Side-chain changes in a nanobody modeled against a Streptomyces helix-turn-helix protein

The target was a helix-turn-helix protein from Streptomyces: MGDQVWEDGDMRAEKPRSYVIEGQWPYAVLDEEAPVAAHYGQEVALRVAEAMKLRGLTQEALARRADLGQVTISRVLQGEVYPDLVTLAKLEQALRADVYPTGLYRVHE

The starting nanobody, numbered sequentially like the target, was: EVQLVESGGGLVQTGDSLRLSCAASGSTFDKLLIAWFRQAPGKQRELVARVDYDGRIIYADFAKVRFTISRDTAKQTVYLQMSSLRPEDTAVYYCAVYEGFRYYWGQGTQVTVSS

Here is the predicted structure of the unmutated complex.
């Protein structure tokens, strides 16, 4: 019997922006069936972009501050990757801003 | 459940200002992520502005100079103040709540800007 992890499925390989159904990434509406992680990726992209605007930072400048490659920044912003914990931590420190979307999962009653 | 009622749309001239209102009924208004989107004829809906559950505000690039989003908790209302309106701002404006990884939409209010 094979492993129950979906290692060969397109779902694991699909980049966050591939789930856009309306509008332009990251200001877009995602497919109702998008994995939860894609919504987190979208929020990270939005928060990084906003924090860069507030601080007047280019992607190159942010990459230097965060000790990340500029390509990494670009891919996060464009929804081409799911950022990992190391990347999130470096971005938060460099931007002095909350990039991880705490509370995004909440449903209010 | 949250119910959304937009108001304030109408026909205005280029250069005018207009304030849209979104009344949100429900128990946790101050913790809601509320956004304004707009849909021009033949186009998809696009984000205009949103106020997050922690007070963070995000504007689309076209909106950040001319539009202001604000939340009035006492009135359970989110406003979109639009200034220096242009014909390209003509659209149906939708208020929406983002919850459970989806948007819940109001019925929309029409804004028409004549030249």
């Amino acid at each position: 019997m094979g492993d129950q992890v979906w290692e060969d499925g397109d779902m694991r390989a699909e980049k966050p922006r591939s789930y856009v159904i309306e509008g332009q990434w990251p200001y877009a509406v995602l497919d109702e069936e998008a994995p939860v992680a894609a919504h987190y990726g979208q929020e990270v992209a939005l928060r990084v972009a906003e924090a860069m605007k507030l601080r007047g930072l280019t992607q190159e400048a942010l990459a230097r501050r965060a000790d990340l490659g500029q390509v990494t920044i670009s891919r996060v912003l464009q929804g081409e990757v799911y950022p990992d914990l190391v990347t999130l931590a470096k971005l938060e420190q460099a931007l002095r801003a909350d990039v991880y979307p705490t509370g995004l999962y909440r449903v209010h009653e | 459940e949250v119910q959304l009622v937009e108001s304030g749309g109408g026909l205005v001239q280029t250069g005018d200002s207009l304030r849209l209102s979104c009344a949100a009924s429900g128990s946790t208004f101050d913790k809601l992520l509320i956004a304004w989107f707009r849909q021009a004829p033949g186009k998809q809906r696009e984000l205009v502005a949103r106020v997050d559950y922690d007070g963070r505000i995000i504007y689309a690039d076209f909106a950040k100079v001319r539009f202001t989003i604000s939340r009035d908790t006492a009135k359970q209302t989110v406003y979109l103040q639009m200034s220096s309106l242009r014909p390209e701002d003509t659209a149906v404006y939708y208020c929406a709540v983002y919850e459970g990884f989806r948007y819940y939409w109001g019925q929309g209010t029409q804004v028409t800007v004549s030249s």

All structures and effects on binding were computed, and none was tested experimentally.

The first mutant was Lys31Asn/Asp52Asn/Arg102Lys. Lys31 had contacted target His108, Asp52 lay near like-charged target Glu43, and Arg102 paired with target Glu32. Predicted affinity was far lower than for the starting design. Asn52 hydrogen-bonded to Glu43 and Lys102 kept the salt bridge, but Asn31 lost hold of His108, possibly the main cost.

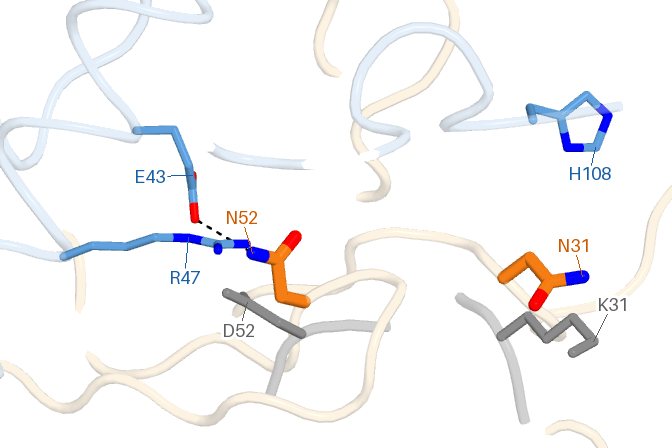
Asp52Asn and Lys31Asn near target Glu43 and His108, with old side chains gray, new ones orange and target residues blue. Here and below, any dashes link polar atoms that lie close in one sampled model; some don't hold up in repeat predictions, and the text doesn't count them.

Tyr53His/Tyr103Asp replaced a CDR2 tyrosine contacting target Thr102 and Gly103 and a CDR3 tyrosine resting on target Val29. The mutant greatly underperformed the starting design in silico. No reliable binding pose emerged, although a charge beside nonpolar Val29 was a plausible liability.

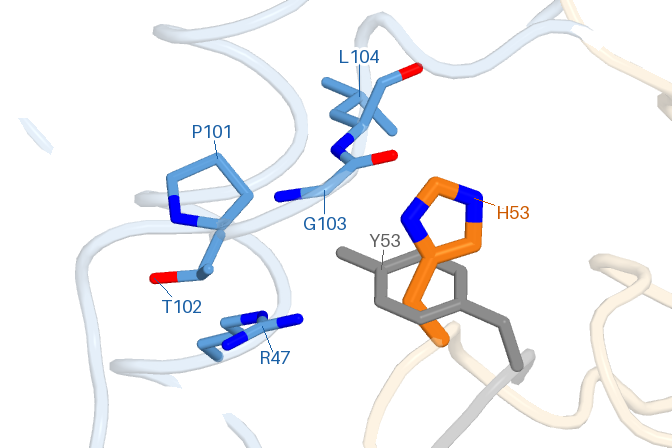
Tyr53His overlaid on the earlier pose, near target Thr102 and Gly103.

In Arg50His/Tyr53Phe/Tyr59Ala/Tyr98Asp, the original residues had respectively paired with target Glu43, bonded to the target Thr102 backbone, grazed target Tyr27 and Lys53, and engaged target His39 and Leu104. The combination was computed to be highly unfavorable. The binder could not be placed with confidence, perhaps because several anchors were removed together.

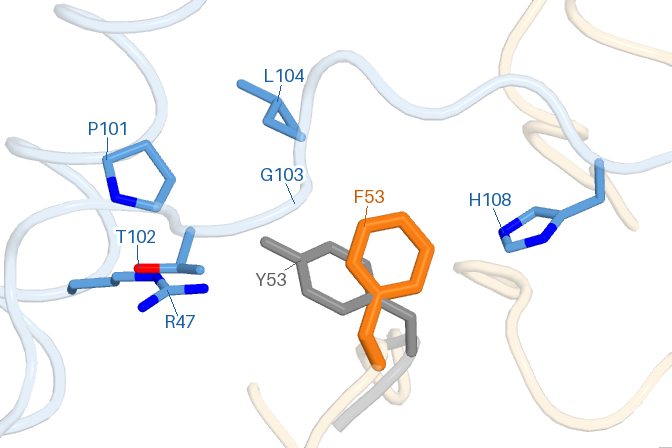
Tyr53Phe superimposed on the earlier pose, beside target Thr102 and Gly103.

Arg50Tyr/Arg56Tyr/Tyr59Phe altered CDR2, where Arg50 paired with target Glu43, Arg56 lay against like-charged target Arg47, and Tyr59 was peripheral. This mutant was predicted to bind much more weakly. Tyr56 packed against target Arg47 and Glu50, while Tyr50 met target Leu46 and hydrogen-bonded to Glu43. That neutral bond may have been a poor substitute for the salt bridge.

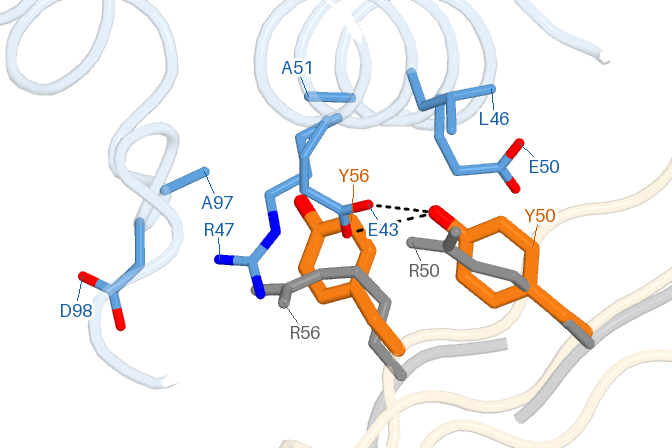
Arg56Tyr and Arg50Tyr with target Glu43, Leu46, Arg47 and Glu50.

Thr28Ser/Glu99Asp trimmed two residues touching target His108, of which Glu99 also lay against target Val107. Predicted affinity fell sharply, and the modeled pose was uncertain. The shorter aspartate may have drawn its charge into a spot better suited to nonpolar atoms.

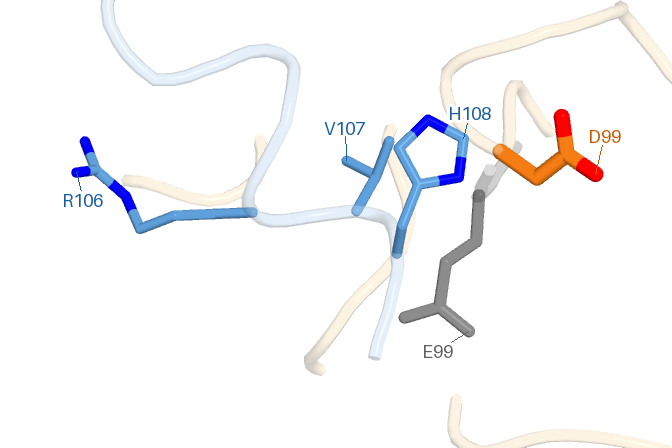
Glu99Asp beside target Arg106, Val107 and His108.

Tyr53Ser/Glu99Leu replaced the residues bonded to the target backbone at Thr102 and His108. Predicted affinity was essentially unchanged, so the starting design remained the running best. Ser53 made no lasting contact, but Leu99 retained packing on target Val107 and binder Asp52 paired with target Arg47, which may have offset the lost bonds.

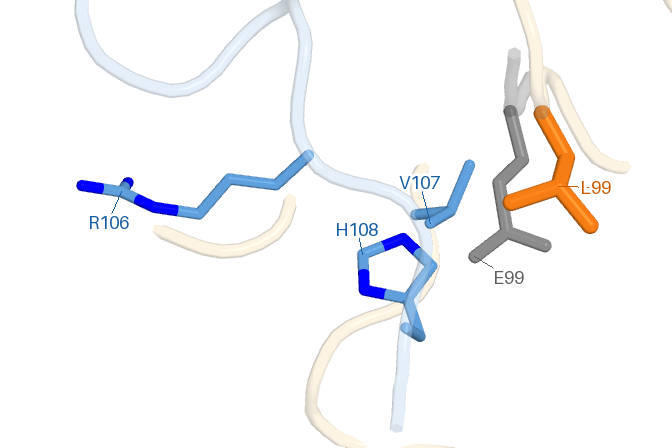
Glu99Leu beside target Arg106, Val107 and His108.

In Thr28Asp/Ile57Ser/Phe101Met, Thr28 had touched target His108, Ile57 had brushed target Glu50, and Phe101 of CDR3 had nestled among target Val36, His39, Tyr40, Leu104 and Tyr105. The mutant underperformed in silico. Asp28 disengaged and Met101 missed Val36 and Tyr105, suggesting that a flexible chain filled this largely hydrophobic pocket less well than a ring.

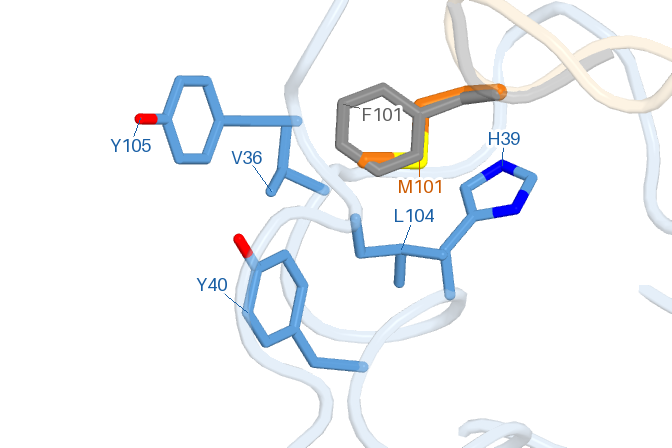
Phe101Met among target Val36, His39, Tyr40, Leu104 and Tyr105.

Thr28Ile/Asp52Asn/Tyr53Asp/Arg102Lys changed residues facing target His108, Glu43, Thr102 and Glu32, respectively. The mutant was predicted to bind more tightly and became the running best. Ile28 kept the His108 contact and Asn52 hydrogen-bonded to Glu43, while Asp53 and Lys102 only grazed target Arg106 and Glu32. Relief of repulsion at Glu43 probably helped, although Asp52Asn had not sufficed in the first mutant.

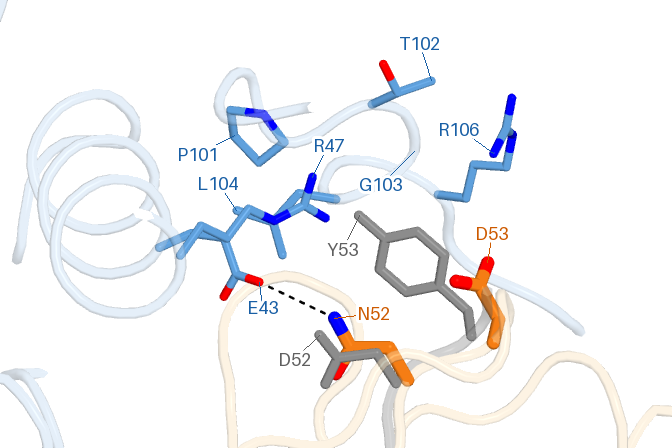
Tyr53Asp and Asp52Asn near target Glu43, Thr102 and Arg106.

Gly55Asp/Arg56Phe replaced a glycine without steady contacts and an arginine that abutted target Arg47 and bonded to the target Asp98 backbone. Predicted affinity was higher, and both changes were kept. Asp55 stayed free, Phe56 packed against target Arg47 and Glu50, and binder Asp53 and Asp54 formed salt bridges to target Arg106 and Arg47, respectively. A more acidic CDR2 apparently suited these arginines.

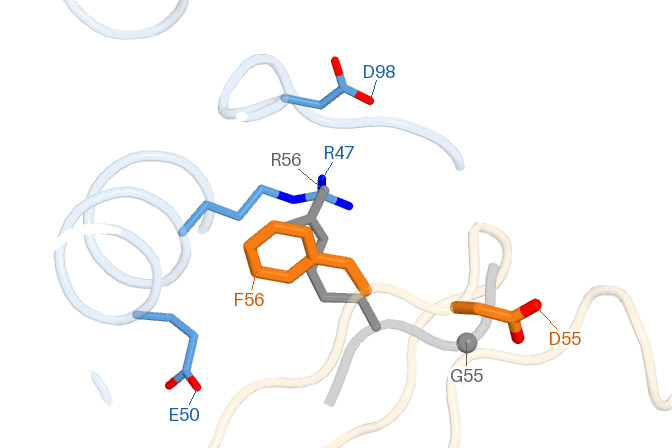
Arg56Phe and Gly55Asp with target Arg47, Glu50 and Asp98.

In Asp54Ala/Ile57Arg/Ile58Tyr/Tyr59Asn, Asp54 had paired with target Arg47, Ile57 was peripheral, Ile58 rested on target Leu46, and the Tyr59 backbone bonded to target Glu50 and Lys53. The set was computed to be strongly unfavorable. Tyr58 made extensive contacts along the target helix, but binder positions 52 to 54 lost their hydrogen bonds and salt bridges, which likely mattered more.

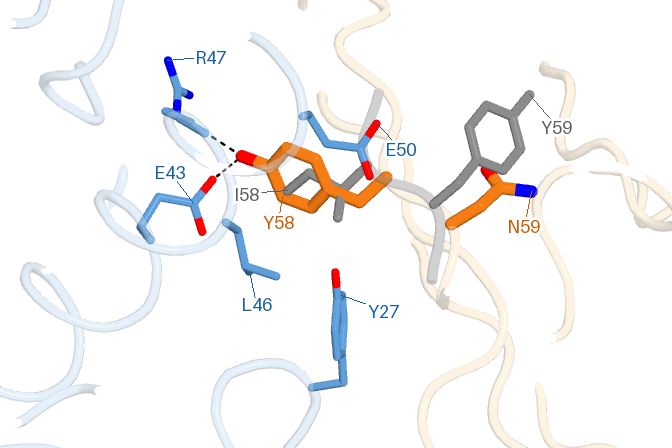
Ile58Tyr and Tyr59Asn near target Glu43, Leu46, Arg47 and Glu50.

Leu33Tyr/Tyr103Phe involved only light contacts, of Leu33 with target Gly103 and Leu104 and of Tyr103 with target Val29. Weaker binding was predicted. Phe103 packed against Val29 and Tyr33 skimmed target Glu43, but binder Asn52, Asp53 and Asp54 each lost a polar contact. The bulkier Tyr33 may have disturbed the neighboring CDR2.

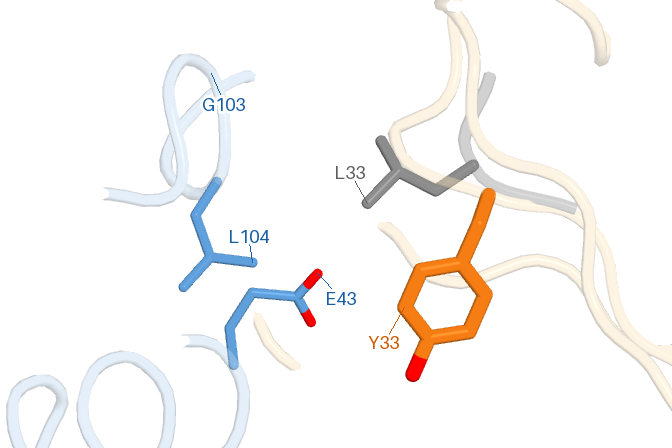
Leu33Tyr near target Glu43, Gly103 and Leu104.

In Leu33Gly/Asp53Asn/Ile58Val/Tyr59Phe, Leu33 had been marginal, Asp53 had engaged target Thr102 and Arg106, Ile58 target Leu46, and Tyr59 target Glu50 and Lys53. The mutant underperformed the running best in silico. Val58 added target Tyr27, but Asn53 bonded to the target Gly103 backbone instead of its former partners. Losing the Arg106 salt bridge, along with backbone bonds from CDR3, could explain the decline.

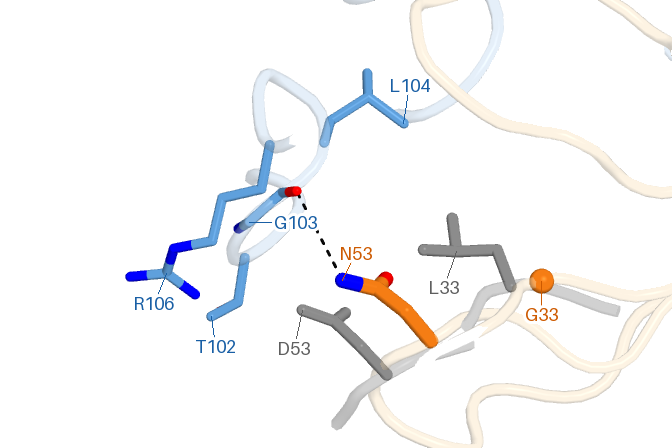
Asp53Asn and Leu33Gly near target Thr102, Gly103 and Arg106.

Ile58Val/Tyr98Phe/Gly100Ser altered Ile58 on target Leu46, Tyr98 hydrogen-bonded to target His39, and Gly100, whose backbone paired with that of target Arg106. It outperformed the running best in silico and replaced it. Val58 touched both target Tyr27 and Leu46, Phe98 packed against target His39 and Leu104, and binder Leu32 settled on target Arg106 and Val107, which Ser100 merely brushed. Better nonpolar packing seemingly outweighed the lost hydrogen bonds, though no single change could be credited.

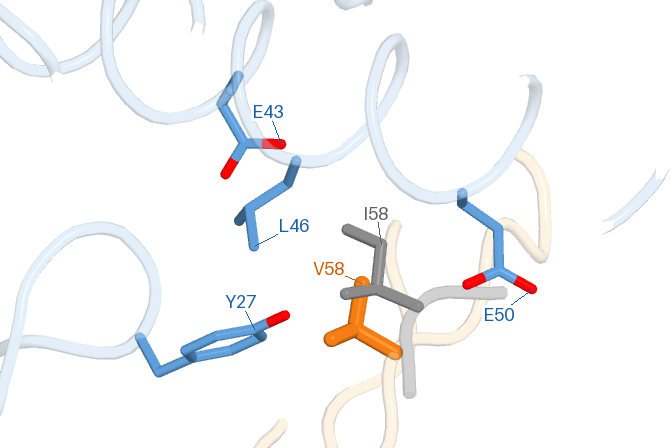
Ile58Val beside target Tyr27 and Leu46.

In Asp53Tyr/Phe56Arg/Tyr103Trp, Asp53 had engaged target Thr102 and Arg106, Phe56 had covered target Leu46, Arg47 and Glu50, and Tyr103 lay on target Val29. Predicted affinity was lower. Trp103 kept its contact, but Tyr53 offered Arg106 only packing, and Arg56, despite pairing with target Asp98, returned a positive charge to the vicinity of Arg47. Poorer charge matching was the likely cause.

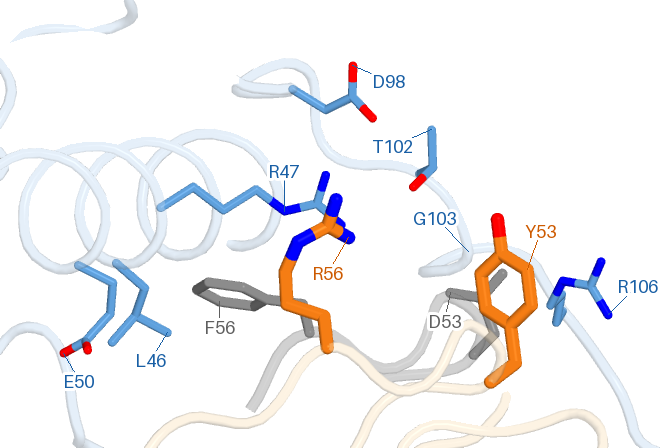
Asp53Tyr and Phe56Arg with target Arg47, Asp98 and Arg106.

Leu32Tyr/Phe101Lys replaced the CDR1 leucine on target Arg106 and Val107 and the ring in the pocket around target His39. The pair was computed to be very unfavorable. Tyr32 shifted to target His108, and Lys101 reached the target Ala34 backbone while leaving target Tyr40 and Leu104. A charge in this hydrophobic setting was probably costly.

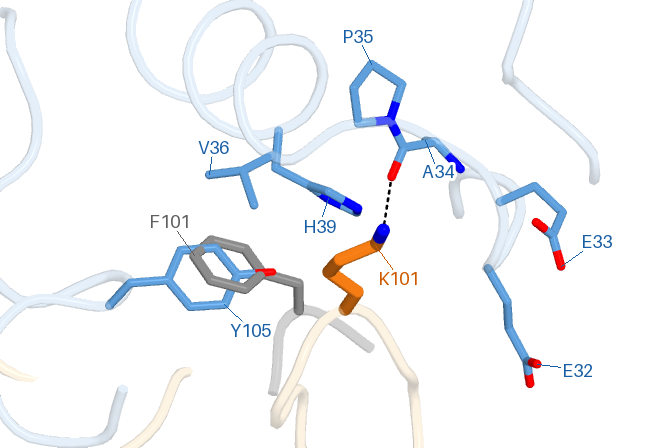
Phe101Lys near target Ala34, Val36, His39 and Tyr105.

In Ile28Asn/Arg50Met/Phe101Trp/Lys102Asn, Ile28 had by then no steady contact, Arg50 had paired with target Glu43, Phe101 filled the pocket, and Lys102 touched target Glu32. The mutant was predicted to bind far more weakly. It adopted a different pose, with Trp101 against target Arg47 and Glu50. An oversized ring and a missing salt bridge may together have dislodged the binder.

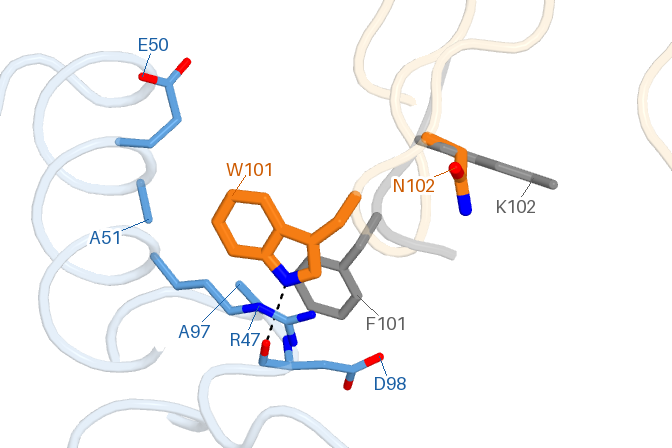
Phe101Trp and Lys102Asn with target Arg47, Glu50 and Asp98, the earlier binder overlaid on the new pose.

Ile28Pro/Leu32Phe/Asn52Ile/Glu99Val changed the unengaged Ile28, Leu32 on target Arg106 and Val107, Asn52 bonded to target Glu43, and Glu99 on target Val107 and His108. Predicted affinity was much lower. Phe32 packed against Val107 and His108, but Ile52 could not hydrogen-bond and Val99 lost contact, so the loss of both polar anchors was a plausible cause.

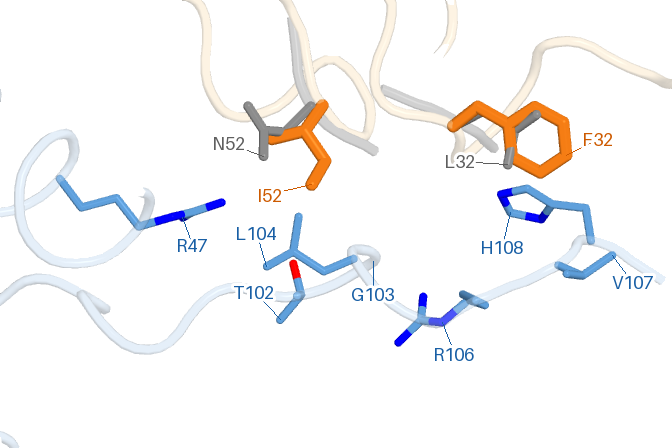
Leu32Phe and Asn52Ile near target Arg47, Thr102, Val107 and His108.

Asn52Ser/Ser100Pro replaced the asparagine bonded to target Glu43 and a serine lightly touching target Arg106 and Val107. The mutant underperformed in silico. Pro100 gained packing on target Tyr105 and Val107, but Ser52 appeared too short to maintain the Glu43 bond.

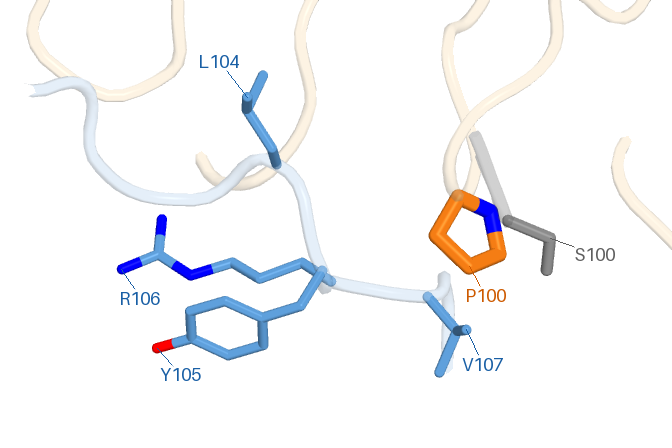
Ser100Pro beside target Tyr105 and Val107.

In Leu32Phe/Asp53Val/Ser100Lys/Phe101Gly, Leu32, Asp53 and Ser100 had all bordered target Arg106, and Phe101 had occupied the pocket. The combination was computed to be severely unfavorable. Val53 lacked the salt bridge, and Gly101 made only a backbone bond to target Tyr105. Emptying the pocket probably contributed heavily.

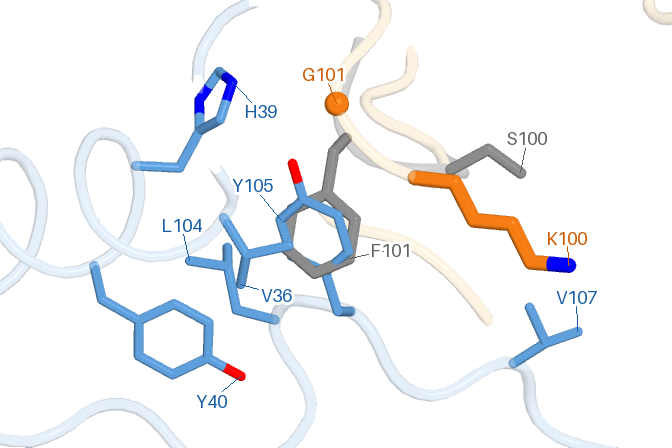
Phe101Gly and Ser100Lys near target His39, Tyr40, Tyr105 and Val107.

The best design overall carried Thr28Ile/Asp52Asn/Tyr53Asp/Gly55Asp/Arg56Phe/Ile58Val/Tyr98Phe/Gly100Ser/Arg102Lys. Its interface was modeled with confidence, and its predicted affinity was far higher than that of the starting nanobody. Its sequence was: EVQLVESGGGLVQTGDSLRLSCAASGSIFDKLLIAWFRQAPGKQRELVARVNDDDFIVYADFAKVRFTISRDTAKQTVYLQMSSLRPEDTAVYYCAVFESFKYYWGQGTQVTVSS

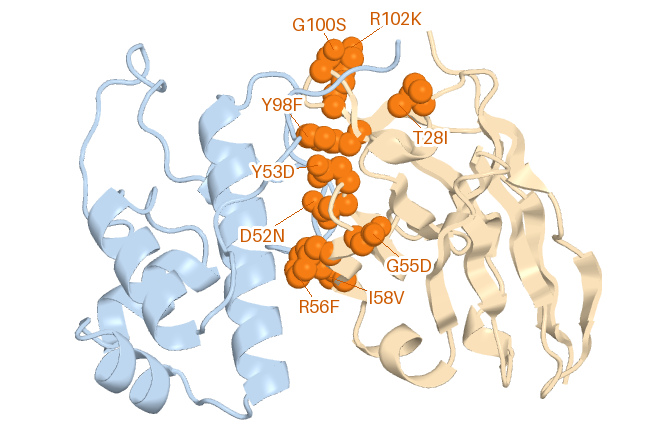
The final complex, with the target pale blue, the binder pale orange and side chains differing from the start as orange spheres.

The predictions favored a binder anchored by Phe101 in the pocket formed by target Val36, His39, Tyr40, Leu104 and Tyr105, with binder Phe98 alongside and binder Glu99 reaching target Val107 and His108. In CDR2 they favored matched polar chemistry: Arg50 and neutral Asn52 facing target Glu43, and acidic Asp53 and Asp54 facing target Arg106 and Arg47. An uncharged ring at binder position 56 and a compact aliphatic residue at 58 covered the target helix around Leu46. The unchanged framework also contributed, with Phe37 and Trp105 on target Val29, Leu47 on target Tyr27, and Arg45 and Asp61 paired with target Glu22 and Lys53.

Because changes came in groups, individual preferences remained inferences. With that caution, the predictions argued against replacing binder Phe101 or Arg50, placing like charges beside target Glu43 or Arg47, and gaining packing at the expense of the polar network formed by binder positions 52 to 54.